The target is a tyrosine-specific protein phosphatase domain-containing protein from Chloroflexota, possibly one domain of it: MEHVYWVWNDLLAGRSGPTRAPWNAQTLYAGGIRAVVSLAQEVNVEDLTAYGILHYRGEFPPLSLFSEGMRKAFIYMALPVWRFIDTQVTAGKPTLVHCFAGQDRTGVILSGYLVTYQGLDPEKAIAQVRAVNPLVMREEGYEATVHLLSPNKLPDPRTLL

The starting binder was this nanobody: QVQLQESGGGLVQAGGSLRLSCAASGSGITLLNAGWYRQAPGKLRELVAAIDSKGITDYADSVKGRFTISRDNAKNTVYLQMNSLKAEDTAVYYCNAWIARNGLASFYWGQGTQVTVSS

Predicted complex (target, then binder):
């Protein structure tokens, strides 16, 4: 599977989106992918469910996260995404996360899952994702967003405003 | 149901001004963050300005000093004041907003409003 980078066992991976780098749903399924999380709106995306792949769509804006308010709002939107990922991962279903480039929005979602559900410190989670894709979270505020999270704990949504 | 409605676009002479508005409607909504993007024909959509829930802003370099994003939380409305307009500012302008409702947040796009700057 081209452009796929695995961040946690054979269960969680990232990738660039299909508009930037086309994929083939049958190839994804044959490679073990059972769920896809789309963080960006993509044109001409195949119906993944026709190939036995569960598809979660949760568009995130391609913005710099220049303030704490931007970073907290990102986390607020990420809460249901992390719950979805954990549901698939605990069921043994390999899950692929992407945005357009597979770097900033994807990097925070992958790292944040490792922190909140797998108990890594933010620094260790970021390092684990960067070990397989050193380009993740280079845009302003994305790395800092991961540092707002605590191991094995989802933030109370009321604190994120 | 949440909707975003842009207004205020149109034809303006270079050096002129326009004020765009983006009103969010829906029961029980809280406007978190918002932004303005623009897209000229044959080009990628680009960020113009963004504003967070506390009023902290950021701007594309090409519009700094000329454009001002602001918000009116009582009206759930975001504005883009565009001054000293140039031909290069001609584009469709889209607002976006992060809106919380019933303990969840979603990201919404408006339909866009055309801004045309004549020389």
């Amino acid at each position: 599977m081209e452009h796929v980078y695995w961040v946690w066992n054979d269960l969680l991976a990232g990738r660039s989106g299909p508009t930037r780098a086309p994929w083939n749903a049958q190839t994804l399924y044959a490679g073990g992918i059972r769920a896809v999380v789309s963080l960006a709106q993509e044109v001409n995306v195949e119906d993944l469910t026709a190939y036995g792949i569960l598809h979660y769509r949760g568009e995130f804006p391609p913005l710099s996260l220049f303030s704490e308010g931007m970073r907290k709002a990102f986390i607020y939107m990420a809460l249901p995404v992390w719950r979805f990922i954990d549901t698939q991962v605990t069921a043994g279903k390999p899950t692929l996360v992407h945005c357009f480039a597979g770097q900033d929005r994807t990097g925070v979602i992958l790292s944040g899952y490792l922190v909140t559900y797998q108990g890594l410190d933010p620094e260790k989670a970021i390092a684990q994702v960067r070990a397989v894709n050193p380009l993740v979270m280079r845009e302003e505020g994305y790395e800092a967003t991961v540092h707002l999270l605590s191991p094995n704990k989802l933030p109370d949504p009321r604190t994120l405003l | 149901q949440v909707q975003l409605q842009e207004s205020g676009g149109g034809l303006v002479q270079a050096g002129g001004s326009l004020r765009l508005s983006c009103a969010a409607s829906g029961s029980g909504i809280t406007l978190l963050n918002a932004g303005w993007y623009r897209q000229a024909p044959g080009k990628l959509r680009e960020l113009v300005a963004a504003i967070d829930s506390k009023g902290i802003t950021d701007y594309a370099d090409s519009v700094k000093g000329r454009f001002t994003i602001s918000r009116d939380n009582a009206k759930n409305t975001v504005y883009l004041q565009m001054n000293s307009l140039k031909a290069e500012d001609t584009a469709v302008y889209y607002c976006n907003a992060w809106i919380a409702r019933n303990g969840l947040a979603s990201f919404y796009w408006g339909q866009g409003t055309q801004v045309t700057v004549s020389s």

The site combined a target loop, Glu59 to Ser67, with a helix bearing Gly69, Met70, Ala73, Tyr76 and Met77, and the target's last residue, Leu161. The nanobody met it with all three CDR loops and part of its framework. Numbering is sequential along each chain and follows no antibody scheme.

All structures and outcomes here were computed, with no measured affinities behind them. Each round mutated the parent, the best design up to that point, and was ranked against it.

## Round 1: Leu104→Gln and Ser106→Asp

With Leu104→Gln and Ser106→Asp in CDR3, the design ranked lower and was dropped. Before and after, position 104 only grazed target Tyr76, and position 106 target Met77. These contacts did not explain the decline, and neither mutation could be blamed alone.

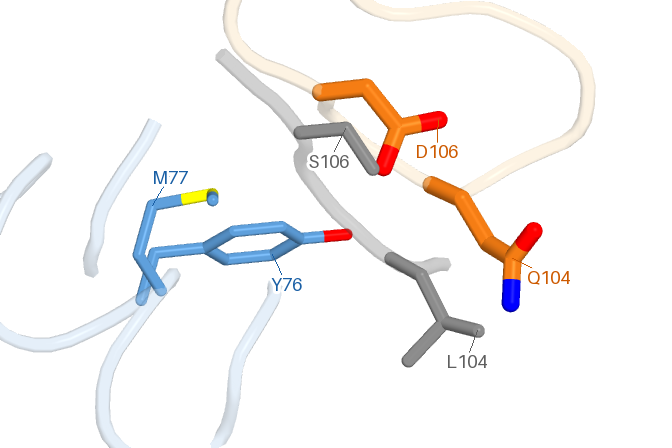
Leu104→Gln and Ser106→Asp beside target Tyr76 and Met77, with old side chains gray, new ones orange and target residues blue. Dashes in these pictures mark polar contacts in a single prediction; the description keeps to bonds found in a majority of the models.

## Round 2: Phe107→Glu

Phe107→Glu ranked far lower than the parent. The CDR3 phenylalanine had lain against target Glu59, Phe60, Pro61 and Met77, whereas the variant could not be placed reliably. Losing the ring and bringing a negative charge toward Glu59 probably both suited this largely nonpolar patch poorly.

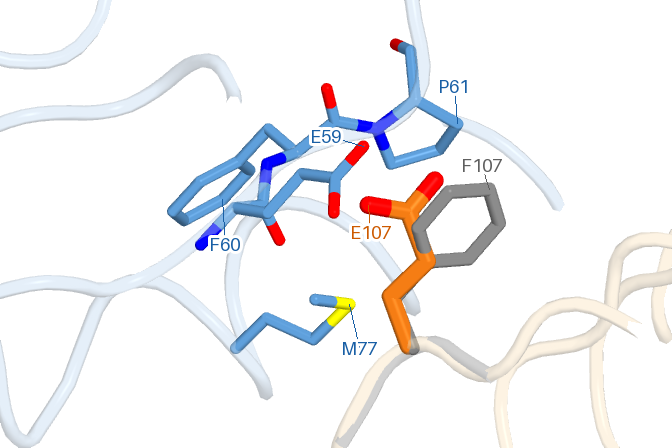
Phe107→Glu, laid onto the parent's pose, with target Glu59, Phe60, Pro61 and Met77.

## Round 3: Leu32→Gly

The CDR1 mutation Leu32→Gly also ranked much lower. Leucine had rested on target Leu161, and without it no dependable binding pose emerged. Glycine removes the side chain and loosens the backbone, either of which could have mattered.

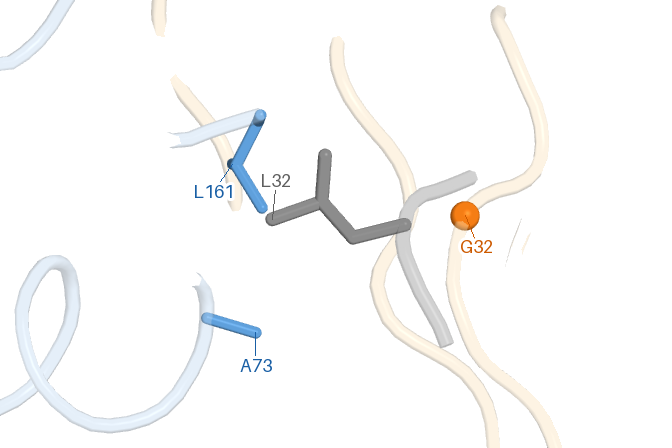
Leu32→Gly near target Ala73 and Leu161.

## Round 4: Asn33→Leu

Next door in CDR1, Asn33→Leu lowered the ranking. Asparagine had hydrogen-bonded to the backbone of target Gly69 while touching Met70. Leucine, similar in size but nonpolar, kept only the Met70 contact, suggesting that the bond was useful. Binder Asp52 also lost its contact with Met70.

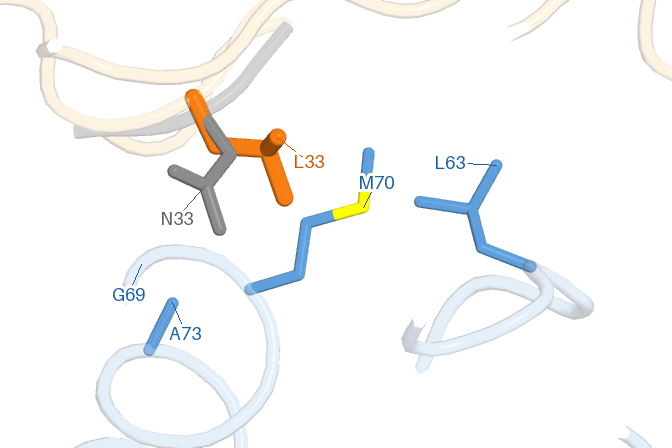
Asn33→Leu with target Leu63, Gly69, Met70 and Ala73.

## Round 5: Asp52→Tyr

A far lower rank followed Asp52→Tyr in CDR2, so the starting design remained the parent. Aspartate had hydrogen-bonded to target Ser67 and sat against Gly69 and Met70. The variant's placement was uncertain, perhaps because a bulky ring could not fit where the target's loop met its helix.

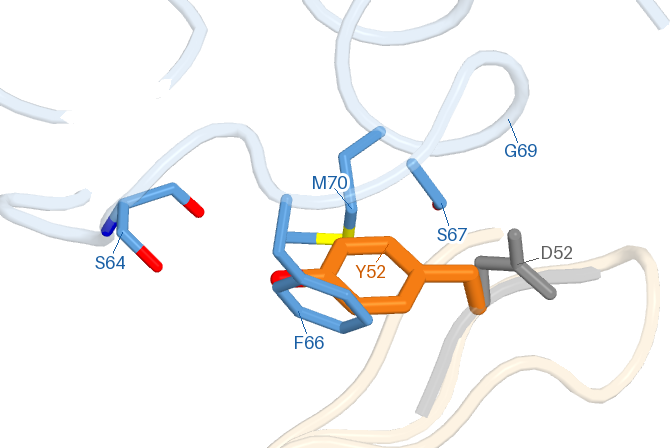
Asp52→Tyr, laid onto the parent's pose, with target Ser64, Phe66, Ser67, Gly69 and Met70.

## Round 6: Ile56→Leu and Gly103→Asp

Together, Ile56→Leu in CDR2 and Gly103→Asp in CDR3 ranked far higher, giving a new parent. Both positions actually loosened their contacts. Leu56 only brushed target Phe66 and Ser67, where isoleucine had packed. Asp103 lost glycine's backbone hydrogen bond to target Tyr76 and skimmed Tyr76, Arg158 and Leu161.

The whole nanobody shifted, however. Its Leu44 reached target Phe100, its Leu47 moved from target Leu63 to Ser64, and its Asp58 gained a hydrogen bond to that serine. This new seating may explain the gain, though neither mutation was tested alone.

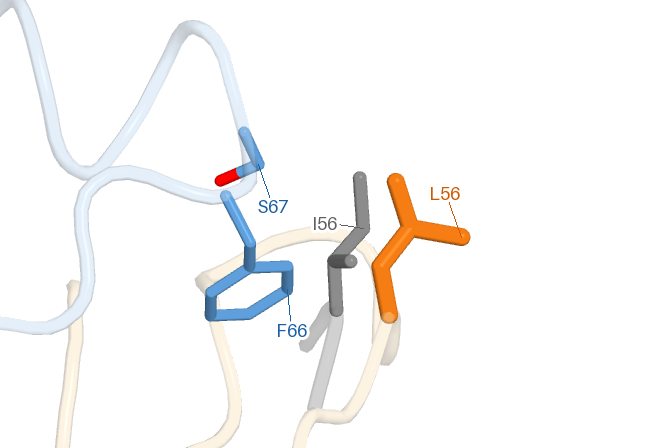
Ile56→Leu beside target Phe66 and Ser67.

## Round 7: Phe107→Trp

Phe107→Trp ranked higher and was carried forward. In the shifted pose, phenylalanine had contacted target Pro61, Leu63, Ala73 and Met77, and tryptophan exchanged Ala73 for Met70. Hydrogen bonds also formed from binder Tyr37 to the backbone of target Pro62, and from binder Trp109 to target Gln41. Taken with the glutamate result, this suggested a preference for a large aromatic side chain.

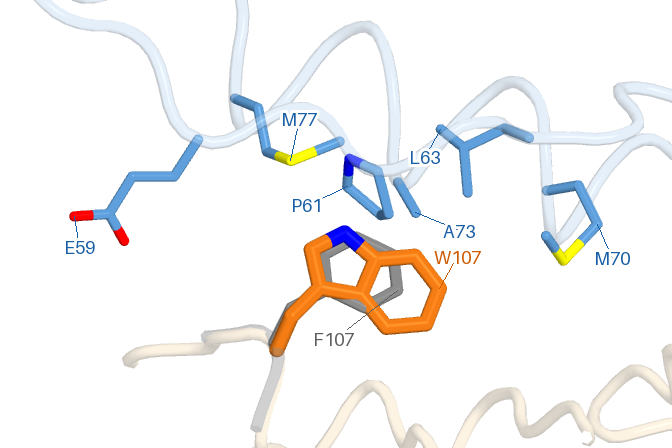
Phe107→Trp among target Glu59, Pro61, Leu63, Met70, Ala73 and Met77.

## Round 8: Asn33→Lys

Asn33→Lys sent the design far lower in rank. The parent's asparagine still bonded to the backbone of target Gly69 and touched Met70, but the lysine variant had no trustworthy pose. As with leucine, the likely problem was replacing a short, well-placed amide, this time with added length and charge.

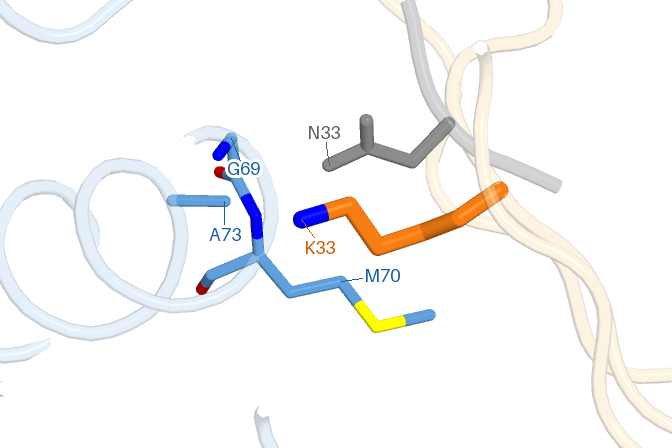
Asn33→Lys near target Gly69, Met70 and Ala73.

## Round 9: Ala105→Lys

The CDR3 variant Ala105→Lys ranked lower. Lysine preserved alanine's backbone hydrogen bond and packing with target Tyr76, and also reached target Leu161. Meanwhile binder Leu32 lost its hold on Leu161, so the long side chain may have displaced a better nonpolar partner.

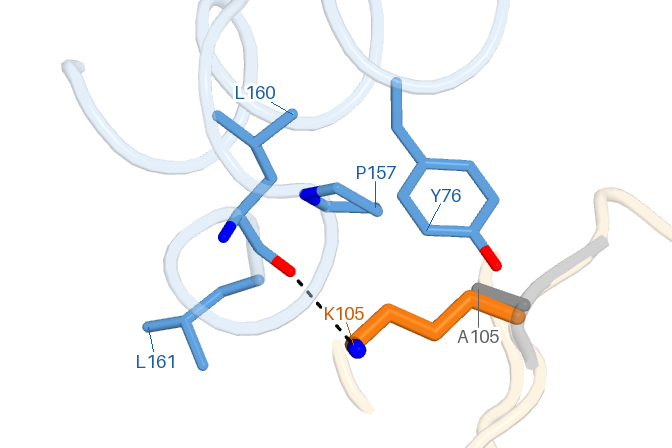
Ala105→Lys with target Tyr76, Pro157, Leu160 and Leu161.

## Round 10: Leu104→Ile

Leu104→Ile left the ranking about level, and the parent was retained. Both isomers made only glancing contact with target Tyr76 and Leu161, so moving the side chain's branch point apparently mattered little at this edge of the interface.

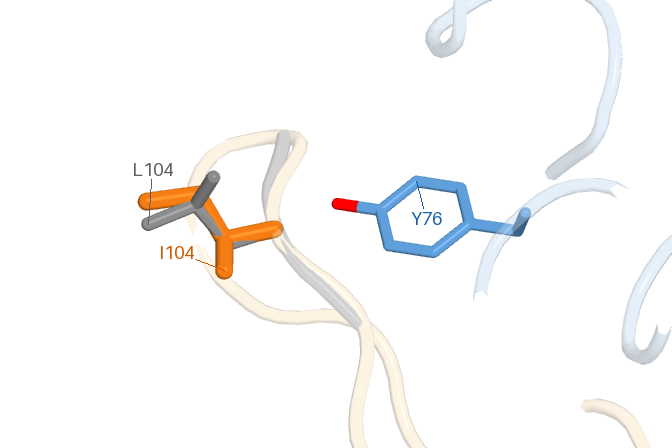
Leu104→Ile beside target Tyr76.

## Round 11: Asn96→Arg

At the base of CDR3, Asn96→Arg ranked far lower. Asparagine had scarcely reached target Pro61, yet the arginine variant could not be positioned with confidence. A lightly contacting residue need not have spare room around it, and a long, charged replacement may have crowded this spot.

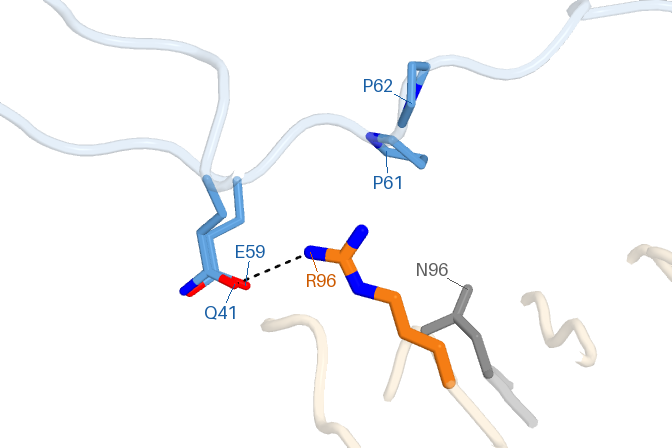
Asn96→Arg with target Gln41, Glu59, Pro61 and Pro62.

## Round 12: Trp98→Phe

The design carrying Trp98→Phe in CDR3 ranked higher and became the parent. Phenylalanine kept tryptophan's contacts with target Ala73, Tyr76 and Met77 and added Leu161. Binder Asp52 gained packing against target Met70, as did binder Trp107 against target Phe60, although the hydrogen bonds acquired in round 7 disappeared. The smaller ring may have let the surfaces settle together more closely.

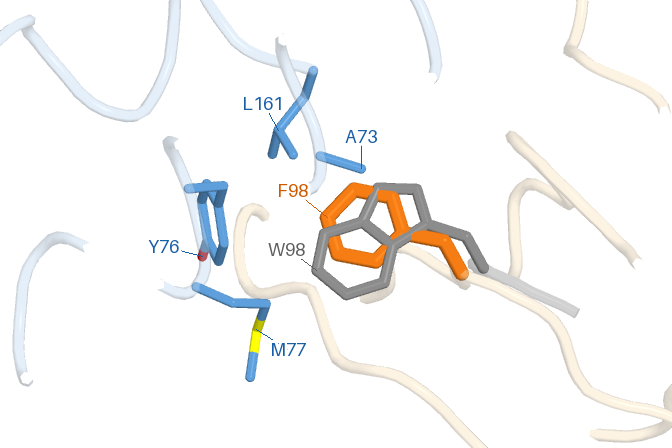
Trp98→Phe against target Ala73, Tyr76, Met77 and Leu161.

## Round 13: Asp103→Asn

Asp103→Asn ranked about even with the parent and was not adopted. Acid and amide alike lay at the fringe of target Tyr76 and Leu161. The negative charge introduced in round 6 therefore seemed dispensable.

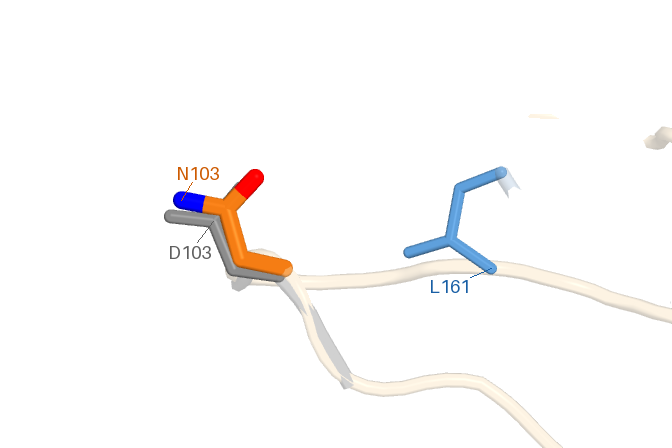
Asp103→Asn near target Leu161.

## Round 14: Asp52→Thr

With Asp52→Thr, the design ranked much lower. Threonine still touched target Met70 and added Phe66, but the hydrogen bond to Ser67 was gone. Binder Tyr37, Leu47 and Trp107 also lost packing against the target loop. Since both a small and a large replacement fared badly, aspartate's particular bond probably helped seat the nanobody.

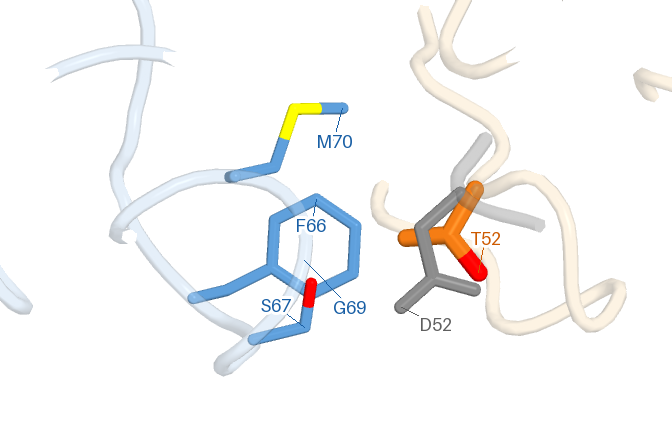
Asp52→Thr with target Phe66, Ser67, Gly69 and Met70.

## Round 15: Ser106→Thr

The rank was essentially unchanged by Ser106→Thr, so serine stayed. With its extra methyl group, threonine pressed against target Met77, which serine had only grazed, but the added contact brought no evident benefit.

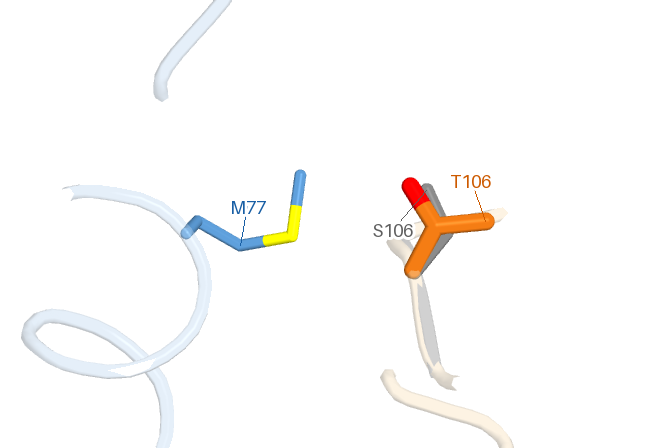
Ser106→Thr beside target Met77.

## Round 16: Ser106→Leu

Ser106→Leu ranked lower. Leucine turned serine's faint touch on target Met77 into no consistent contact at all. Binder Trp107 lost target Phe60, although binder Tyr37 regained its bond to the backbone of target Pro62. Small, neutral hydroxyl side chains seemed to suit position 106 better, possibly by leaving its neighbor undisturbed.

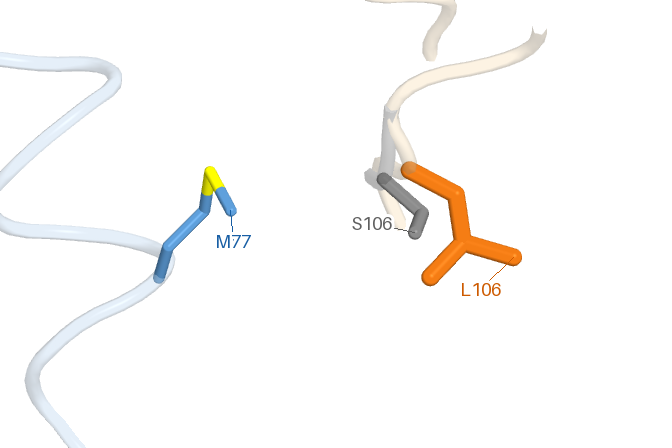
Ser106→Leu near target Met77.

## Round 17: Leu56→Trp

Leu56→Trp ranked roughly alongside the parent, which was kept. Leucine had lightly touched target Phe66 and Ser67, and tryptophan merely brushed Phe66. The much larger ring appeared to be tolerated without being put to use.

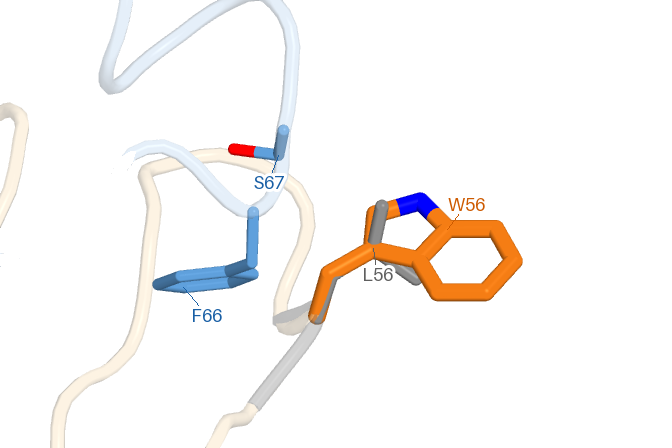
Leu56→Trp beside target Phe66 and Ser67.

## Round 18: Asp58→Gly and Phe98→Tyr

Combining Asp58→Gly in CDR2 with Phe98→Tyr in CDR3 gave a far lower rank. Glycine gave up aspartate's hydrogen bond to target Ser64 and most of its contact with Phe66. Tyrosine held target Ala73 and Tyr76 but lost Met77 and Leu161, while binder Trp107 came away from target Phe60 and Pro61. The missing bond, a hydroxyl in nonpolar surroundings, or both could have been responsible.

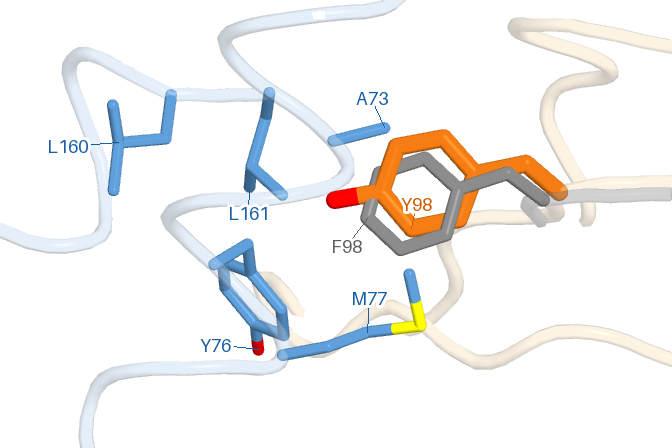
Phe98→Tyr with target Ala73, Tyr76, Met77, Leu160 and Leu161.

## The final design

The best design was the parent from round 12, carrying Ile56→Leu, Trp98→Phe, Gly103→Asp and Phe107→Trp. It ranked far higher than the start, and its interface was predicted with confidence.

Its sequence was: QVQLQESGGGLVQAGGSLRLSCAASGSGITLLNAGWYRQAPGKLRELVAAIDSKGLTDYADSVKGRFTISRDNAKNTVYLQMNSLKAEDTAVYYCNAFIARNDLASWYWGQGTQVTVSS

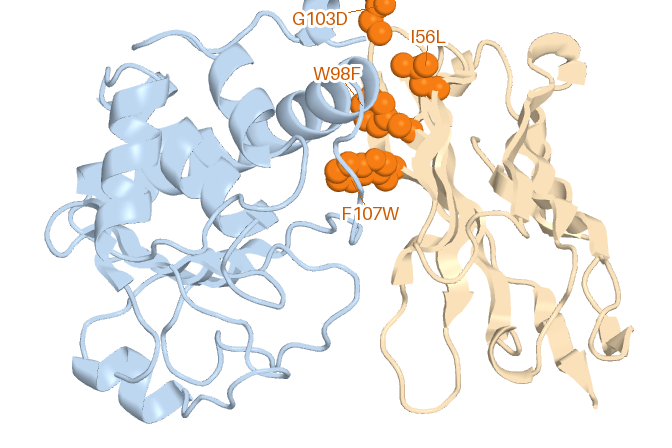
The final complex, with the target pale blue, the binder pale orange and side chains that differ from the start as orange spheres.

## What this target wants

The predictions favored an aromatic core in CDR3: binder Phe98 against target Ala73, Tyr76, Met77 and Leu161, and binder Trp107 across target Glu59, Phe60, Pro61 and Met77. Beside it, they preferred binder Leu32 on target Leu161 and a small Ala105 bonded through its backbone to target Tyr76. The binder's framework residues Tyr37, Leu44, Leu47 and Trp109 extended the modelled interface but were never varied.

Short polar side chains were favored where they made specific hydrogen bonds: binder Asn33 to the backbone of target Gly69, and binder Asp52 to target Ser67. Binder Asp58, bonded to target Ser64, may belong with them, though it was never changed alone.

Binder positions 56, 103, 104 and 106 each accepted a substitution with little effect, but leucine at 106 was disfavored. The predictions also argued against glycine at 32, replacing Asn33 or Asp52, an acid at 107, and long, positively charged side chains at 33, 96 or 105.